# Tuning a nanobody against a gamma-glutamylcyclotransferase

Target, gamma-glutamylcyclotransferase from Mucilaginibacter: MEITNRFLFVYGTLLQPGNEFADYLNKHCKFINKGKVNGRLYDIGEYPGAVINNAEALFIHGGIFMMDEPEVILNIIDDYEGIGEAYDHPQEYTRELVNILTVNGAENCWMYLYNLPVSTYRQIISGDYMLYLNNAAK

Starting nanobody (VHH): QVQLVESGGGLVQAGGSLRLSCAASGISSAPKSMAWYRQDPGKQRALVARILPGGNTKYDDSVKGRFTISRDNAKNTVHLQMNSLKPEDTAVYYCNARLWGMIEGYWGQGTQVTVSS

The site combines exposed acids (E20, E46, D79, E81, D88) with aromatic rings (F21, Y24, Y47, Y80, Y87), spread over helices and loops. The nanobody's CDR1 meets target Y80 and E81, CDR2 runs along the loop around D88, and CDR3 reaches E20, F21 and Y47. Binder R50, K58 and R98 all form salt bridges with target D79.

The structures here are computed, and every verdict on binding is a prediction from a modeled interface, not a measurement. Numbering is sequential along each chain and follows no antibody scheme. Each mutant is built on and compared with the reference, meaning the best design so far.

## 1. Binder positions 32 and 54

Changing K to T at position 32 and G to E at position 54 is predicted to be harmful. In the reference, K32 lies against target Y80 and pairs with E81, while G54 makes no consistent contact. The mutant cannot be placed reliably on the target. Removing a positive charge and adding a negative one plausibly suits this acidic site poorly, but the two effects cannot be separated.

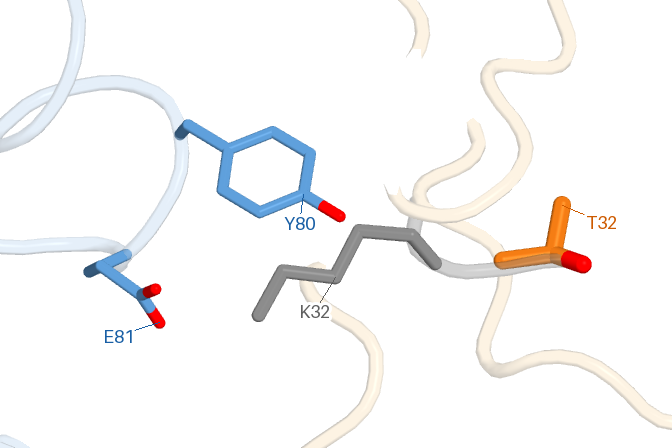
K to T at position 32, laid onto the reference pose beside target Y80 and E81, with the old side chain gray, the new one orange and target residues blue. Throughout, dashed lines are the polar contacts of just the one model drawn; the text goes by what most predictions agree on, which may be fewer bonds.

## 2. Binder position 101

G to E at position 101 is predicted to be harmful. The backbone of this CDR3 glycine hydrogen bonds to target Y80 and to the backbones of E20 and F21. With glutamate, no convincing binding arrangement emerges. Such a close approach probably leaves little room for a side chain, especially an acid near target E20.

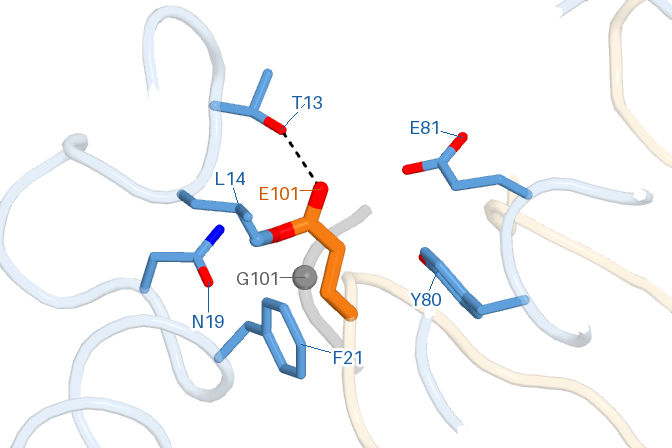
G to E at position 101, with target residues including N19, F21 and Y80.

## 3. Binder position 98

The prediction for R to P at position 98 is harmful. R98 in CDR3 pairs with target D79 and rests on Y80, whereas the mutant has no dependable pose. Proline cannot supply the charge and may also distort the loop.

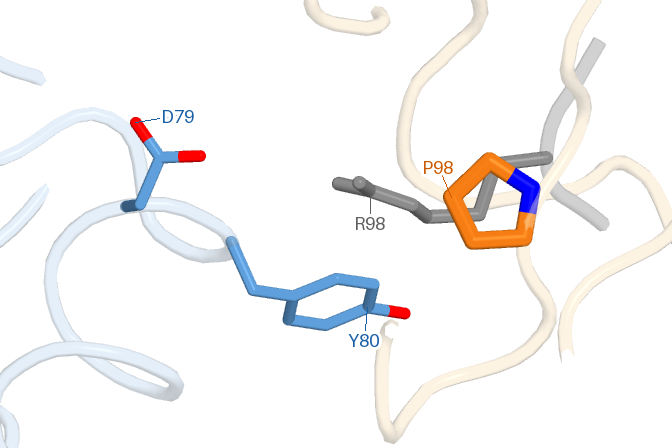
R to P at position 98, beside target D79 and Y80.

## 4. Binder positions 57 and 98

Together, T to I at position 57 and R to Y at position 98 are predicted to be harmful. T57 in CDR2 hydrogen bonds to target D88 through both backbone and side chain. Isoleucine lacks its hydroxyl, and tyrosine cannot replace R98's salt bridge to target D79. Either loss could matter, and the mutant's placement is too uncertain to show new contacts.

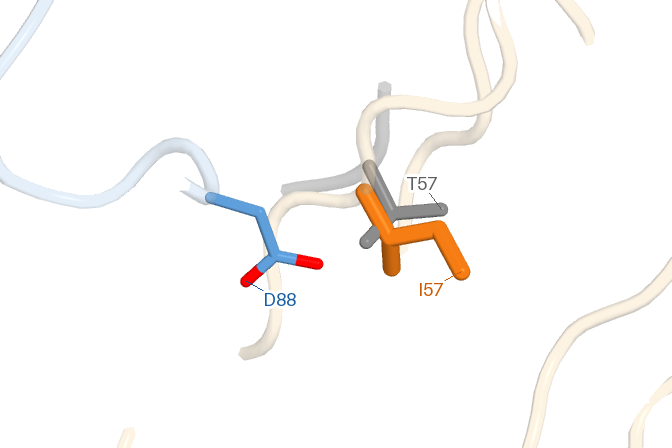
T to I at position 57, beside target D88.

## 5. Binder position 57

T to L at position 57 is predicted to be harmless, with no gain, so the starting design remains the reference. Leucine loses the side-chain hydrogen bond to target D88 but keeps the one between backbones. Elsewhere, binder R50 gains a hydrogen bond to target Y87, and binder N56 stops packing against D88.

The threonine hydroxyl therefore looks dispensable. That casts suspicion on the arginine change in mutant 4, although isoleucine may behave differently from leucine.

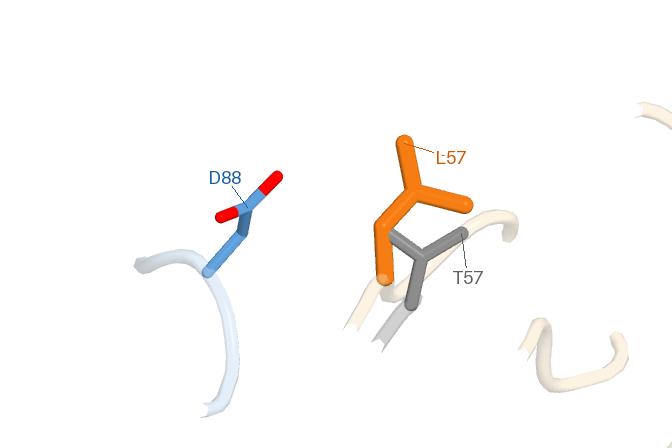
T to L at position 57, beside target D88.

## 6. Binder position 103

I to M at position 103 is predicted to be helpful, and this mutant becomes the reference. Both CDR3 residues hydrogen bond to target E20 through their backbone and sit against F21 and Y24. Packing on E20 passes to binder M102 in this model, and binder N56 gains a hydrogen bond to target D88. Flexible, unbranched methionine may fit the aromatic rings more comfortably than isoleucine.

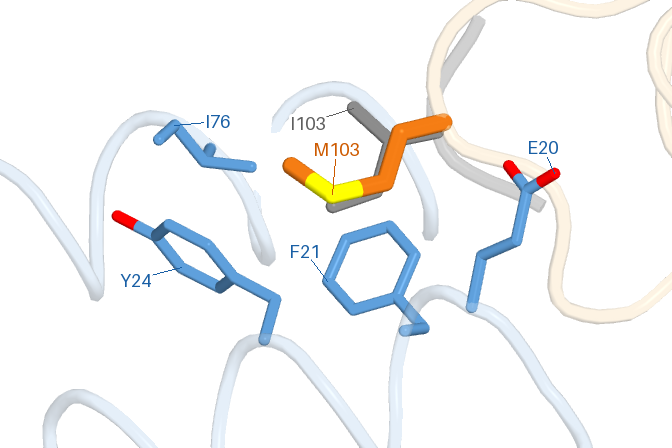
I to M at position 103, with target E20, F21, Y24 and I76.

## 7. Binder position 100

Changing W to F at position 100 is predicted to be helpful and is carried forward. Either ring in this CDR3 position leans on target E46 and Y47, and the only contact difference is that binder R98 no longer rests on target Y80. The smaller ring may fit more easily, but the contacts do not explain the gain.

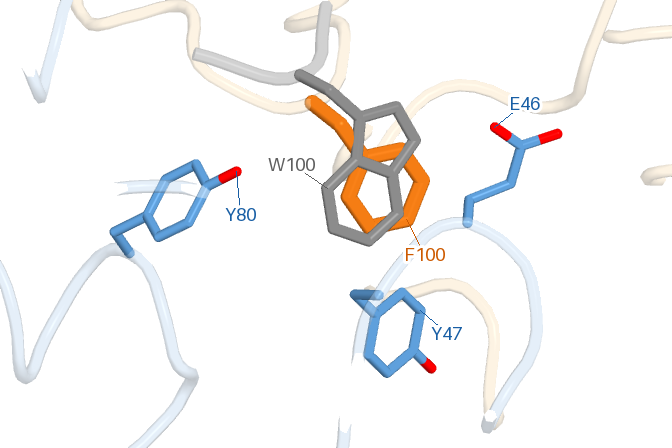
W to F at position 100, with target E46, Y47 and Y80.

## 8. Binder positions 52 and 103

L to F at position 52 with M to L at position 103 is predicted to be harmless, leaving the reference unchanged. In CDR2, L52 touches only target Y87, while F52 also reaches Y80, E81 and G82. L103 contacts target E20, F21 and Y24, as M103 does in the current reference.

Meanwhile, binder R50 loses its bonds to target D79 and Y87, binder N56 trades the backbone of target D88 for that of G82, and binder R98 regains contact with target Y80. The extra packing may simply be offset by lost polar contacts.

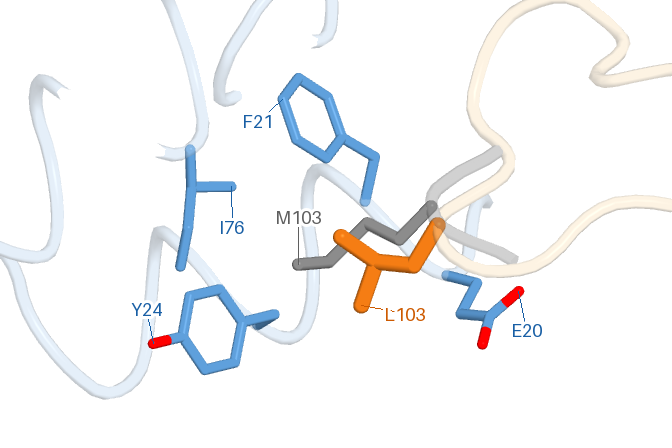
M to L at position 103, with target E20, F21, Y24 and I76.

## 9. Binder position 50

R to K at position 50 comes out harmless in the prediction and is not kept. Lysine preserves this CDR2 salt bridge with target D79 but drops arginine's hydrogen bond to Y87. This suggests that a positive charge serves here without the extra bond.

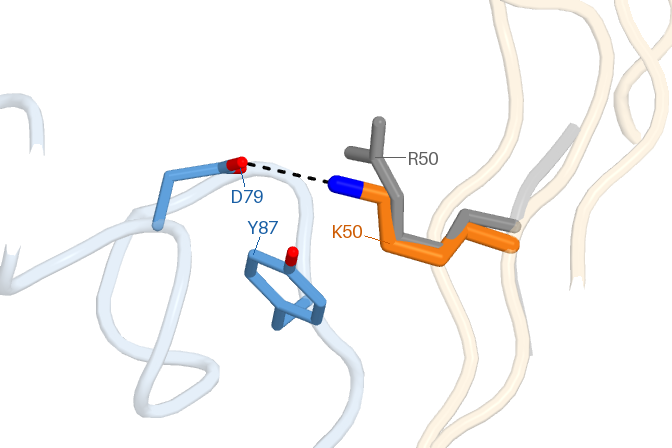
R to K at position 50, beside target D79 and Y87.

## 10. Binder positions 100 and 102

F to Y at position 100 and M to Q at position 102 are predicted to be helpful as a pair, and both enter the reference. Y100 stays on target Y47 but leaves E46. Where M102 only grazes target E20, F21 and Y80, Q102 settles against E20. Binder N56 gains packing on target D88, while binder G101 loses its backbone bond to target F21.

A polar amide may suit the acidic E20 better than methionine does, but neither change is tested alone.

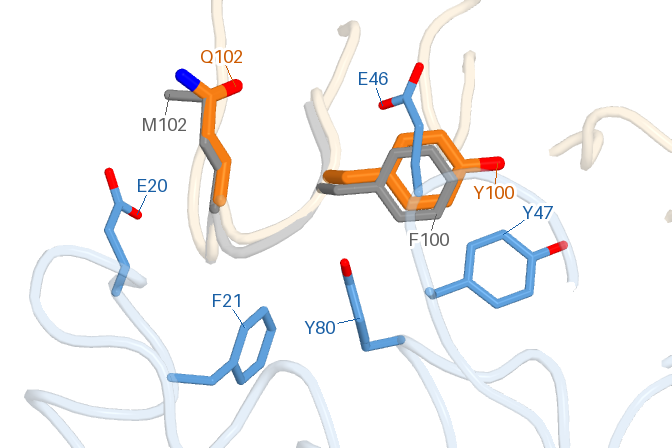
F to Y at position 100 and M to Q at position 102, with target E20, F21, E46, Y47 and Y80.

## 11. Binder position 102

Q to Y at position 102 is predicted to be very harmful. Glutamine lies against target E20, whereas the tyrosine mutant yields no trustworthy pose. A bulky, rigid ring may crowd the stretch where binder G101 and M103 bring their backbones close to the target.

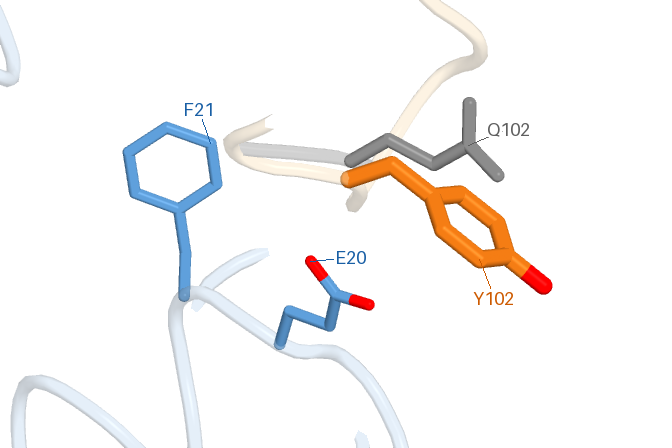
Q to Y at position 102, beside target E20 and F21.

## 12. Binder position 56

Changing N to I at position 56 is predicted to be harmful. This CDR2 asparagine packs against target D88 and hydrogen bonds to its side chain and to the backbones of D88 and P90. Isoleucine merely touches target Y87. Its side chain cannot hydrogen bond, and the nonpolar contact appears to be poor compensation.

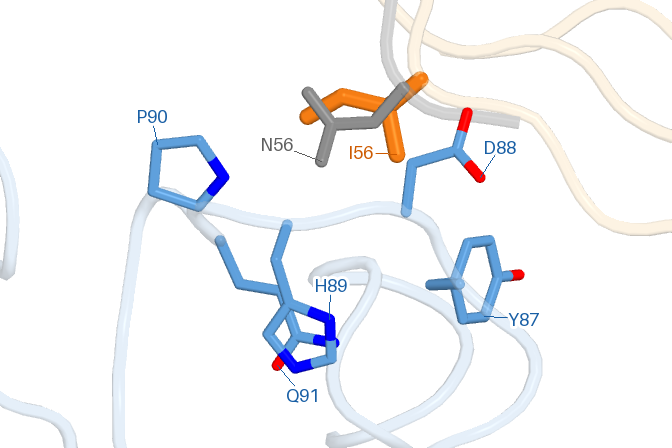
N to I at position 56, with the target loop from Y87 to Q91.

## 13. Binder positions 53 and 100

P to V at position 53 combined with Y to F at position 100 is predicted to be helpful, giving a new reference. Neither proline nor valine at position 53 in CDR2 touches the target consistently, and both rings at 100 sit on target Y47. Binder N56 loses its packing against target D88.

The contacts leave the gain unexplained. Valine might let CDR2 relax, or the tyrosine hydroxyl might be unfavorable, but the credit belongs to the pair.

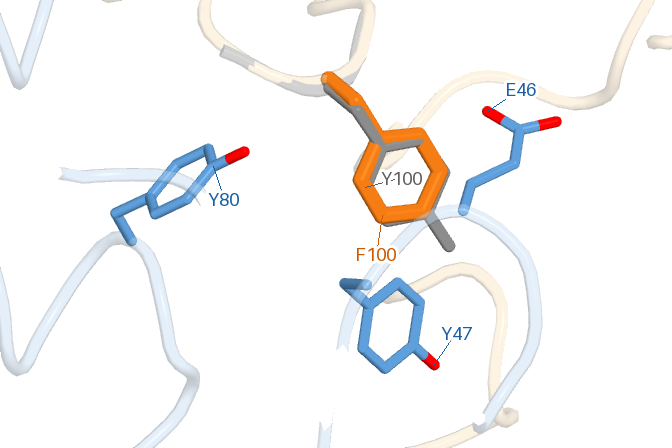
Y to F at position 100, with target E46, Y47 and Y80.

## 14. Binder position 102

Q to E at position 102 is predicted to be harmless, and the reference keeps glutamine. Packing against target E20 gives way to glancing contact with E20, F21 and Y80. Binder R98 loses its salt bridge to target D79, but binder K32 gains one to E81. Binder V53 also reaches target Y47, and binder N56 bonds to the backbone of target E92.

These shifts may balance out. Since glutamate is tolerated and tyrosine is not, shape seems to matter more than charge here.

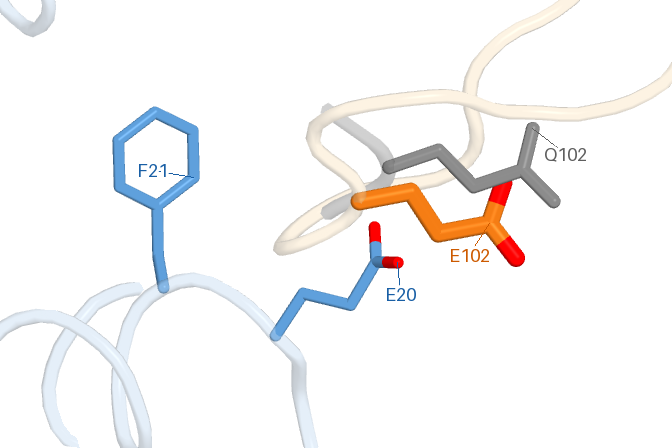
Q to E at position 102, beside target E20 and F21.

## 15. Binder positions 52 and 58

L to E at position 52 plus K to F at position 58 is predicted to be very harmful. E52 replaces packing on target Y87 with a hydrogen bond. F58 keeps lysine's contacts with target A86 and Y87 but loses the salt bridge to D79. Binder N56 and T57 each lose a hydrogen bond to target D88, while binder R98 gains contacts with target Y80 and the D79 backbone, and binder F100 with target E46.

Both changes make CDR2 less positive against an acidic surface. That is a likely explanation, though their separate shares are unknown.

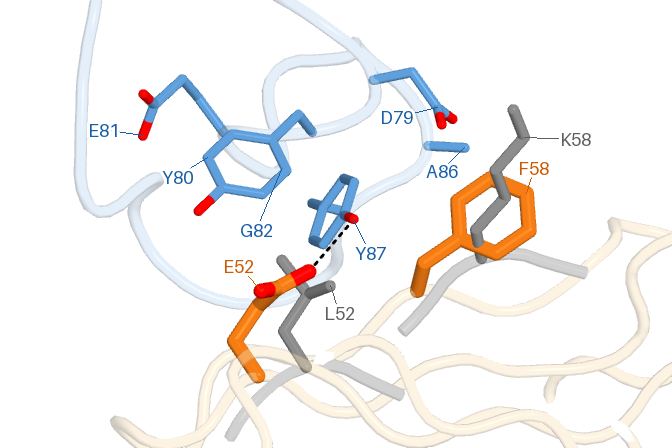
K to F at position 58 and L to E at position 52, with target residues including D79, E81, A86 and Y87.

## The resulting design

The best design overall is mutant 13: QVQLVESGGGLVQAGGSLRLSCAASGISSAPKSMAWYRQDPGKQRALVARILVGGNTKYDDSVKGRFTISRDNAKNTVHLQMNSLKPEDTAVYYCNARLFGQMEGYWGQGTQVTVSS

It carries P to V at position 53, W to F at position 100, M to Q at position 102 and I to M at position 103. Its predicted binding is far better than the start's, with moderate confidence in the modeled interface.

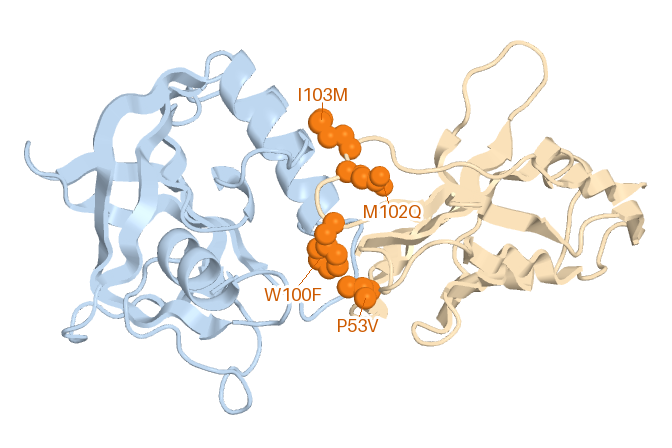
The whole final complex, with the target pale blue, the binder pale orange and side chains that differ from the start as orange spheres.

## What this target wants from a binder

The predictions favor positive side chains at binder positions 50, 58 and 98, facing target D79. Either arginine or lysine serves at 50, and an individual bridge can lapse when other contacts form. Binder K32 beside target Y80 also looks worth keeping. Along the target loop from Y87 to P90, the predictions favor a nonpolar residue at binder position 52, a hydrogen-bonding asparagine at 56 and backbone pairing with target D88 at 57.

In CDR3, the favored pattern is phenylalanine at 100 against target Y47, glycine at 101, glutamine or a similarly shaped residue at 102, and methionine at 103 against target F21 and Y24.

The predictions argue against glutamate at 101, tyrosine at 102, isoleucine at 56, proline at 98, and combinations that remove an interface lysine while adding an acid to CDR2.